Client: One arginine on a helix of YbgA, an uncharacterized Escherichia coli protein, meets three side chains of my nanobody at once. What surrounds it?

The target sequence is: MNLQRFDDSTLIRIFALHELHRLKEHGLTRGALLDYHSRYKLVFLAHSQPEYRKLGPFVADIHQWQNLDDYYNQYRQRVVVLLSHPANPRDHTNVLMHVQGYFRPHIDSTERQQLAALIDSYRRGEQPLLAPLMRIKHYMALYPDAWLSGQRYFELWPRVINLRHSGVL

The starting nanobody is: EVQLVESGGGVVQPGRSLRLSCAASGFELSSDMESWVRQAPGKGLEWIGDIWPDGMTSYNPSLKSLVTISRDDSTNTLYLQMNSLRAEDTAIYYCAKWSFGGDDIFDLWGKGTLVTVSS

The predicted pose of the binder on its target:
């Protein structure tokens, strides 16, 4: 069966839930869940900012829960709901616009203008997501930031796009 | 050997209901996650829904009111109940086991069962 025949949002959903399930298999801890939640912030925002905002208070309360398995099941259900919203160019654009700010002190005005133009061309449907995404990954390699480098967004979206291209999508 | 085998497909009239089965052998359904997936003629794969080891289900929002996934641990069989069938529900229906150890999302697929919704 050929996975590249799923749409991108479905593949991201599957990868995100796969990783979440593995946390349970490997000995569930509050730290592992908080780390997962932090690393998935940009993925979640590309799918639904409103659902991500609803999830915030639930994550803030993690230490009030005595039964971690019950917490995990409810967290998983909320993530399932969030990821049922397909990612879209507007939400991707919002994510990319936030991320470009990490590089403003490091790149010159020509480079900043070129990056902003790539993001805007993606928003207008003139360039694929991979175009601004690869430029951002280039800058992430030159100007590392621990939080940004940990974001699954920059690992998963290129992986999904490459799966589609390898199957001649 | 490790297998998933779908059954229950066939020709049904619009508005009717149909239950598909997926018999598992060589592993326990309750120890893994499984999905139902379909492929309509000339279209890509469409995710229908999942069932987790603890029995929690989740569904494609566009199909949520029309489908129900269940599992019978005593017979090691996964079910897809489909209601109010429409012509656009004509597809090959697959069950699949999730991969937890590699780059593949699903490490096991059934051969599929064809459902044709036709008057």
């Amino acid at each position: 069966m050929n996975l590249q025949r799923f749409d991108d949002s479905t593949l991201i959903r599957i990868f995100a839930l796969h990783e979440l399930h593995r946390l349970k298999e490997h000995g569930l801890t509050r730290g592992a869940l908080l780390d997962y939640h932090s690393r998935y912030k940009l993925v979640f925002l590309a799918h639904s900012q409103p659902e991500y905002r609803k999830l915030g208070p639930f994550v803030a309360d993690i230490h009030q829960w005595q039964n971690l398995d019950d917490y995990y099941n409810q967290y998983r259900q909320r993530v399932v709901v969030l990821l049922s919203h397909p990612a879209n160019p507007r939400d991707h654009t919002n994510v990319l616009m936030h991320v470009q700010g990490y590089f403003r002190p490091h790149i010159d005005s020509t480079e900043r203008q070129q990056l902003a133009a790539l993001i805007d061309s993606y928003r207008r449907g003139e360039q694929p997501l991979l175009a601004p995404l690869m430029r951002i990954k280039h800058y992430m390699a030159l100007y590392p930031d621990a939080w940004l480098s940990g974001q699954r967004y920059f690992e998963l979206w290129p992986r999904v796009i490459n799966l589609r291209h390898s199957g001649v999508l | 050997e490790v297998q998933l085998v779908e059954s229950g497909g066939g020709v049904v009239q619009p508005g009717r209901s149909l239950r598909l089965s997926c018999a598992a052998s060589g592993f326990e359904l309750s120890s893994d996650m499984e999905s139902w997936v379909r492929q309509a003629p000339g279209k890509g794969l469409e995710w229908i829904g999942d069932i987790w080891p603890d029995g929690m289900t989740s569904y494609n929002p566009s199909l949520k009111s029309l489908v129900t996934i269940s599992r019978d641990d005593s017979t090691n069989t996964l079910y897809l109940q489909m209601n109010s069938l429409r012509a656009e529900d004509t597809a090959i229906y697959y069950c699949a086991k999730w991969s937890f150890g590699g780059d593949d999302i699903f490490d096991l697929w059934g051969k599929g069962t064809l459902v044709t919704v036709s008057s």

Consultant: That is target Arg76, touched by the binder's CDR2 loop. CDR3 lies against target Leu3, Ile14, Phe15 and His18, and the framework covers target Phe6. Numbering is sequential along each chain, not an antibody scheme. All structures and outcomes here are computed, not measured.

Client: What does Glu28Thr/Trp52Asp do to the nanobody?

Consultant: Predicted affinity rises, and this becomes the parent sequence, the basis for further changes and comparisons. In CDR2, Trp52 lies against target Leu17 and Arg76, whereas Asp52 forms a salt bridge with target Lys24. The pose shifts, and binder Asp54 also turns to that lysine. Position 28 in CDR1 has no steady contact either way, but neither change can be credited alone.

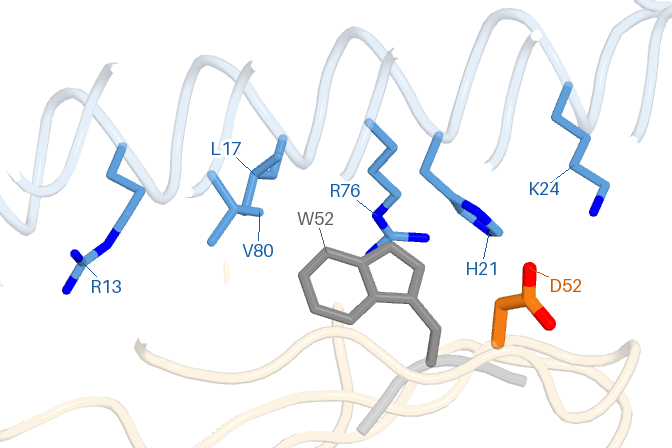
Trp52Asp near target Leu17, Lys24 and Arg76, with the old side chain gray, the new one orange and target residues blue. Only one of the repeated predictions is pictured each time, with dashes for its possible hydrogen bonds; the text counts only contacts that most of the models share.

Client: And Trp98Ile/Gly101Val, in CDR3?

Consultant: The pair is predicted to be neutral, so the parent sequence stays. Position 98 trades target Leu17 and His18 for Ile14, while Val101 finds no lasting partner. Binder Phe100 picks up target Ile14 and Phe15, which may offset the missing ring.

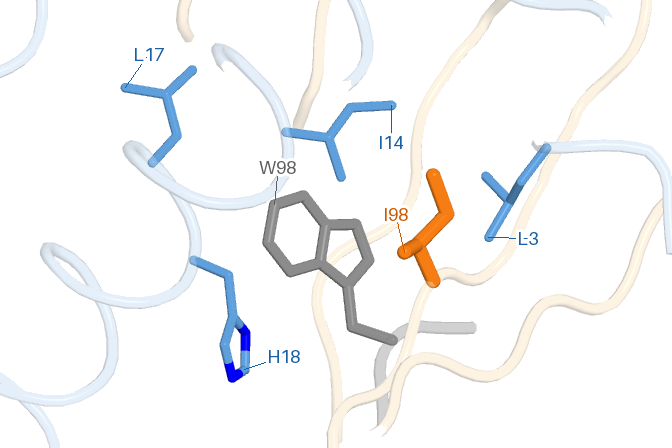
Trp98Ile with target Leu3, Ile14, Leu17 and His18.

Client: What about Ile105Leu/Phe106Gly?

Consultant: It is a far poorer predicted binder. In the parent sequence these CDR3 residues together cover target Leu3, Phe6, Ile14, Phe15 and His18; the variant cannot be placed reliably. Glycine probably leaves a hole over this largely hydrophobic patch, though leucine's different branching could also matter.

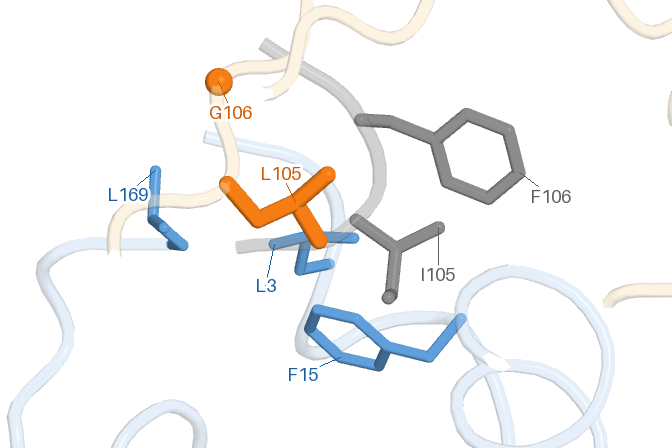
Ile105Leu/Phe106Gly, with the parent overlaid on the variant's pose, near target Leu3, Phe15 and Leu169.

Client: How does Pro53Lys/Ile105Val fare?

Consultant: Predicted affinity falls. CDR2 position 53 exchanges packing against target His21 for a salt bridge to Glu25, and binder Ser58 loses its hydrogen bond to target Arg76. Val105 keeps isoleucine's partners but may fill the space less well. A new salt bridge does not guarantee a gain.

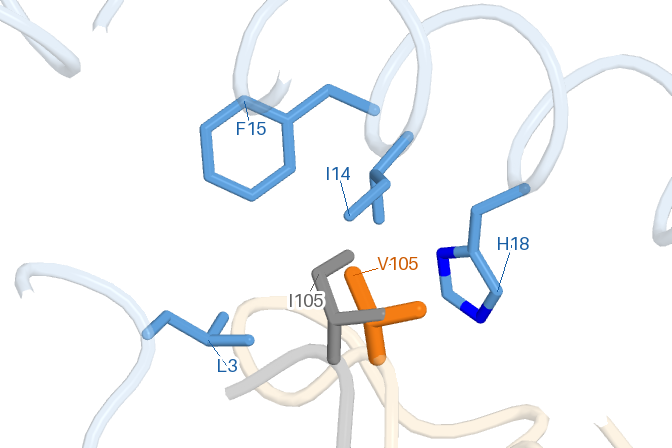
Ile105Val among target Leu3, Ile14, Phe15 and His18.

Client: And Asp50Tyr/Ile105Asp?

Consultant: This is predicted to be strongly deleterious, and no dependable pose emerges. Tyrosine cannot reproduce the salt bridge from CDR2's Asp50 to target Arg76, and Asp105 brings a charge to where isoleucine meets hydrophobic side chains. Either could be responsible.

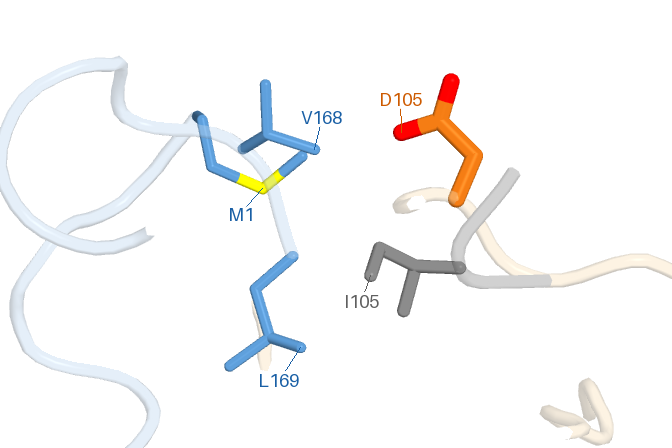
Ile105Asp, with the parent overlaid on the variant's pose, near target Met1, Val168 and Leu169.

Client: What happens with Asp52Trp/Asp107Val?

Consultant: It is a far better predicted binder and becomes the parent sequence. The restored Trp52 gives up target Lys24 to lie against Leu17, His18, His21 and Arg76. In CDR3, Asp107 has no steady partner, but Val107 reaches target Asn2, Leu3 and Phe6. The pose shifts, and binder Asp50 pairs with target Arg13. Only Thr28 and Val107 now differ from the start, which suggests that valine's hydrophobic contact matters.

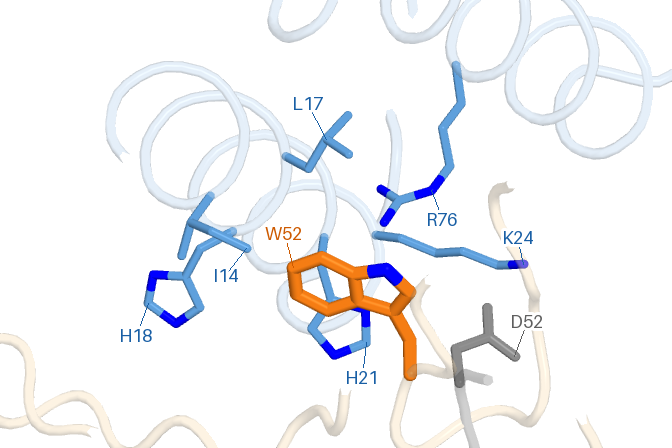
Asp52Trp with target Leu17, His18, His21, Lys24 and Arg76.

Client: What of Asp50Trp/Phe100Asn?

Consultant: By the model, it is much less likely to bind. Asp50's salt bridge to target Arg13 disappears, as does Phe100's packing against target Ile14 and His18. The nanobody sits differently, with Trp50 on target Leu130 and Leu169, and Asn100 by target Gly125, Gln127 and Pro128. Presumably one or both original residues help hold the parent's pose.

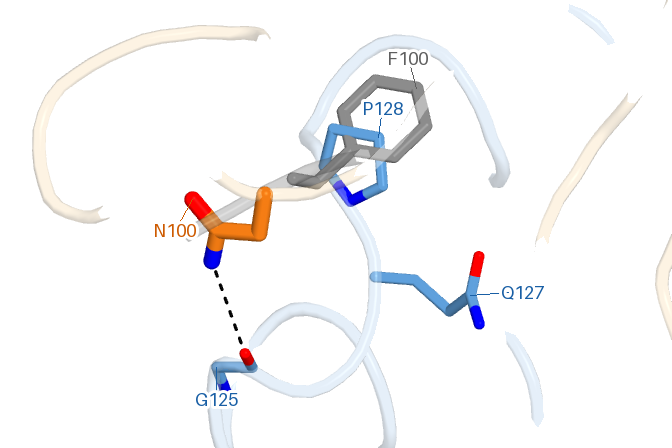
Phe100Asn, with the parent overlaid on the variant's pose, near target Gly125, Gln127 and Pro128.

Client: And a round with Trp52Gln/Tyr59Leu, both in CDR2?

Consultant: Predicted affinity holds about level, and the parent sequence stands. Gln52 keeps target His21 and Arg76, while binder Met33 takes over target Leu17 and His18, perhaps compensating for the ring. Position 59 only grazes target Val80 with either side chain.

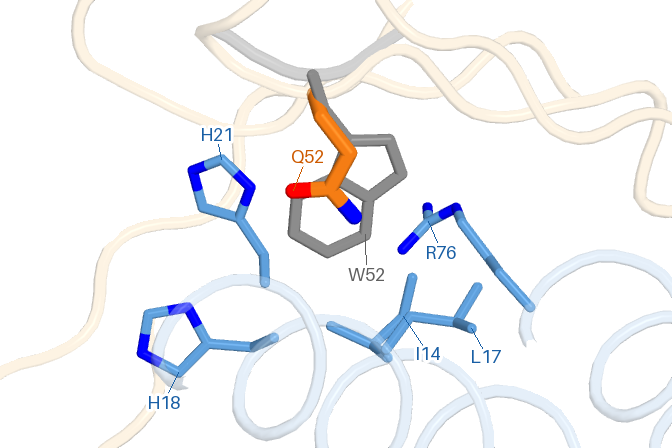
Trp52Gln beside target Leu17, His18, His21 and Arg76.

Client: How about Met56Arg/Trp98Gln?

Consultant: Predicted affinity falls sharply, with no trustworthy placement. In this parent sequence, Trp98 nestles among target Leu3, Phe6, Leu11 and Ile14, a cluster unlikely to suit polar glutamine. Met56 in CDR2 touches target Tyr72, Asn73 and Arg76, where an incoming arginine may be repelled. The two effects cannot be separated.

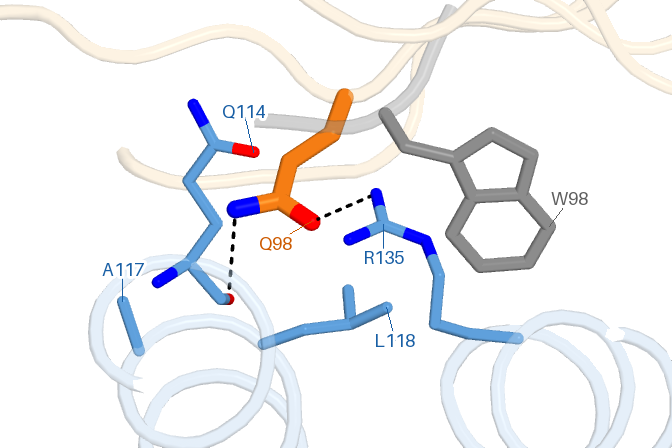
Trp98Gln, with the parent overlaid on the variant's pose, near target Gln114, Ala117, Leu118 and Arg135.

Client: What does Ser58Met/Asp104Trp give?

Consultant: A poorer predicted binder. Met58 in CDR2 adds target Leu17 and Arg76 to serine's contact with Val80, and the previously unengaged CDR3 position 104 reaches target Val168. However, binder Trp47 loses target Val80 and binder Trp52 loses target Arg76, so the new contacts may displace existing ones.

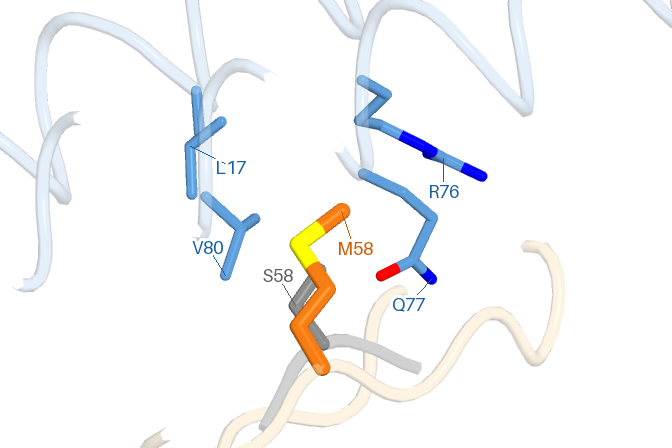
Ser58Met with target Leu17, Arg76, Gln77 and Val80.

Client: And Trp52Leu/Trp98Ile?

Consultant: Together they are predicted to be damaging. Leu52 retains target His21 and Arg76 but not Leu17 or His18, and Ile98 keeps only target Ile14. Each tryptophan is replaced without cost in an earlier round, so the loss may reflect shrinking both together, or Trp98's different setting in this parent sequence.

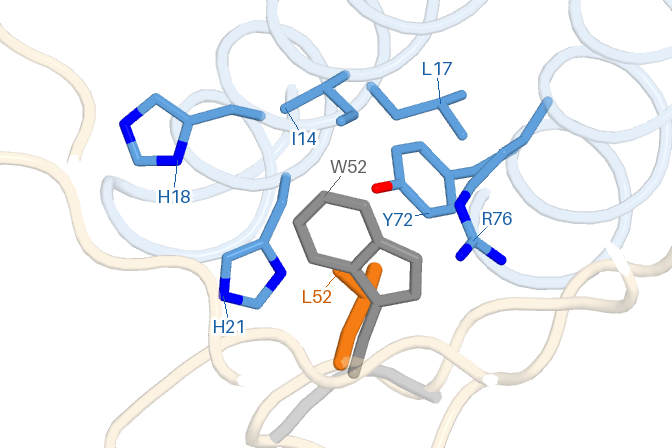
Trp52Leu near target Leu17, His18, His21 and Arg76.

Client: What about Trp98Gly/Asp104Glu?

Consultant: The model makes this far less likely to bind and finds no convincing pose. Asp104 has no steady contact and glutamate preserves its charge, so the likelier cause is stripping Trp98's ring from target Leu3, Phe6, Leu11 and Ile14. Glycine may also loosen CDR3.

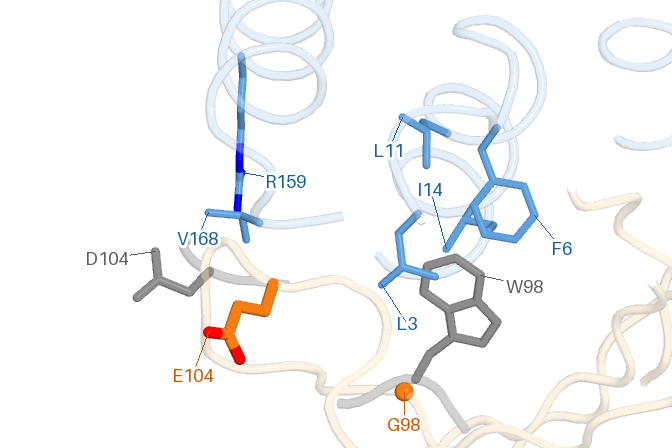
Trp98Gly/Asp104Glu with target Leu3, Phe6, Leu11, Ile14, Arg159 and Val168.

Client: How does Ser35Leu/Trp52Phe come out?

Consultant: It is predicted to be severely damaging. Ser35 in CDR1 just brushes target Ile14, while Leu35 meets target Phe6. Phe52 keeps target Leu17 and Arg76 but loses both histidines, and binder Asp54 switches from target Lys24 to Arg76. Leucine may crowd the interface, but the contacts do not explain so large a drop.

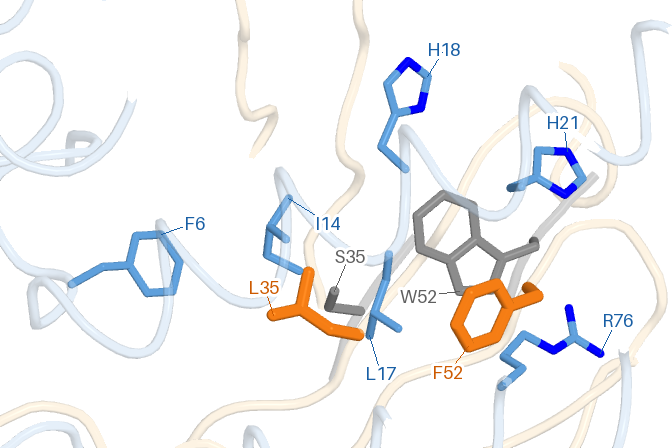
Ser35Leu/Trp52Phe with target Phe6, Ile14, Leu17, His18, His21 and Arg76.

Client: And Met56Ser/Ser58Trp?

Consultant: These are predicted to be tolerated, without gain, and are not carried forward. Ser56 drops methionine's contacts, while Trp58 spreads across target Asn73, Arg76, Gln77 and Val80. One CDR2 position seems to cover much of what the other vacates.

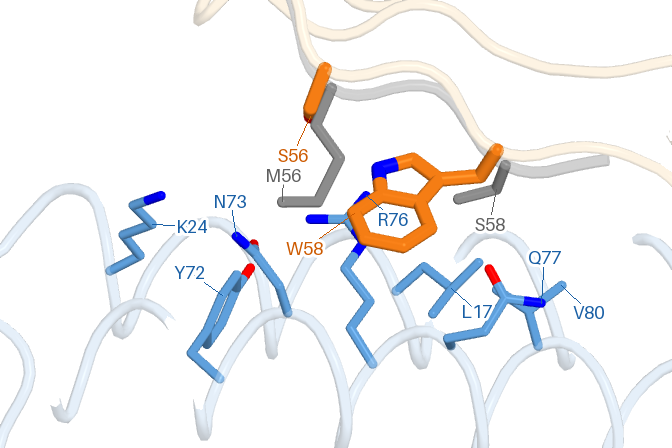
Met56Ser/Ser58Trp beside target Tyr72, Asn73, Arg76, Gln77 and Val80.

Client: What happens with Pro53Leu/Asp54Gly?

Consultant: Predicted affinity is essentially unchanged, so the parent sequence remains. Pro53 rests on target His21, whereas Leu53 only skims target His21 and Glu25. Gly54 forfeits the salt bridge to target Lys24. These CDR2 contacts appear dispensable here.

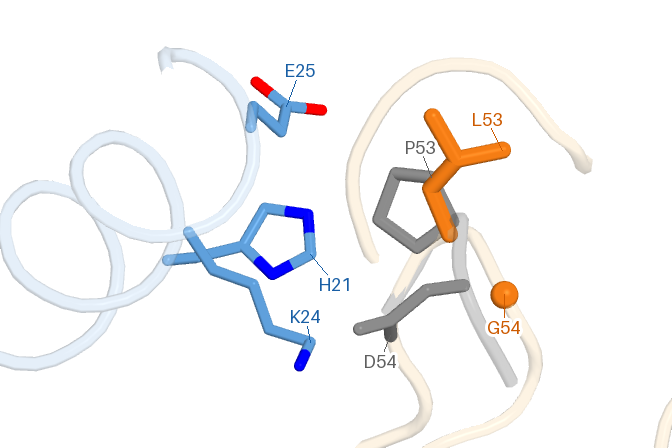
Pro53Leu/Asp54Gly near target His21, Lys24 and Glu25.

Client: And Pro53Thr/Met56Glu?

Consultant: The pair is predicted to be beneficial, and both changes are kept. Like methionine, Glu56 lies along target Tyr72 and Arg76, but it adds salt bridges to target Lys24 and Arg76 and a hydrogen bond to that tyrosine. Thr53 makes only glancing contact with target His21 and Glu25. An acid between two basic residues is the plausible source of the gain, though no round isolates it.

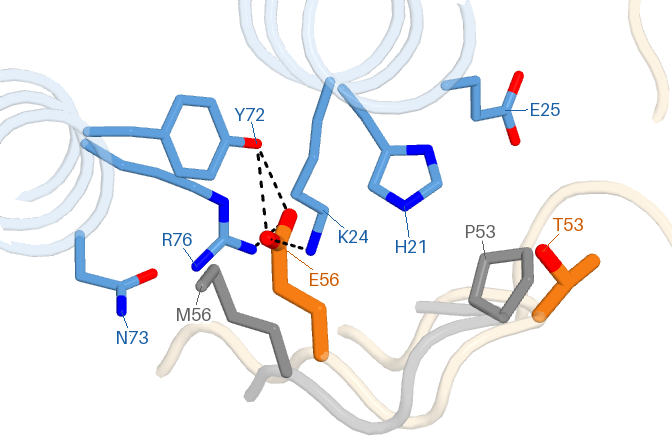
Pro53Thr/Met56Glu with target His21, Lys24, Glu25, Tyr72 and Arg76.

Client: Which design ranks highest overall?

Consultant: That one, a far better predicted binder than the start, with a confidently modelled interface. It carries Glu28Thr/Pro53Thr/Met56Glu/Asp107Val.

Its sequence is: EVQLVESGGGVVQPGRSLRLSCAASGFTLSSDMESWVRQAPGKGLEWIGDIWTDGETSYNPSLKSLVTISRDDSTNTLYLQMNSLRAEDTAIYYCAKWSFGGDDIFVLWGKGTLVTVSS

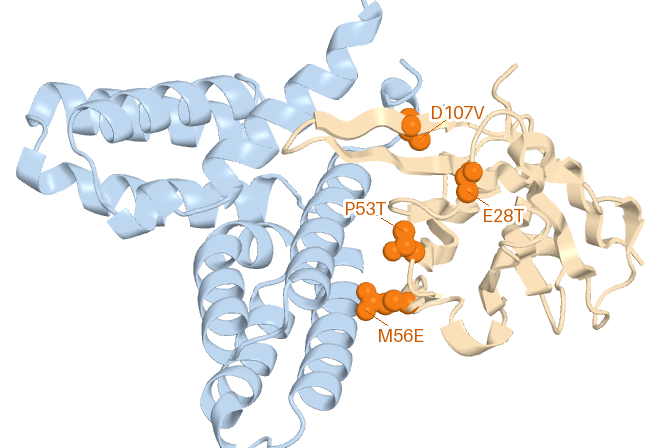
The whole final complex, with the target pale blue, the binder pale orange and side chains that differ from the start as orange spheres.

Client: So what does this target want from a binder?

Consultant: The predictions favor hydrophobic cover for target Leu3, Phe6, Leu11, Ile14 and Phe15, supplied by binder Trp98, Phe100, Ile105 and Val107. They also favor acids facing the surrounding basic residues: binder Asp50 at target Arg13, and binder Glu56 between target Lys24 and Arg76. Binder Asp103 pairs with target Arg152 and Arg159, though it is never varied.

Binder Trp52 fits against target Leu17, His21 and Arg76, but that position can accept polar residues, and positions 53, 54 and 59 look permissive too. Because the changes come in pairs, single-position preferences are inferences. With that caution, the predictions argue against glycine or polar residues in the hydrophobic contacts of CDR3, aromatic replacements for Asp50, a positive charge at 56 and extra bulk at 35.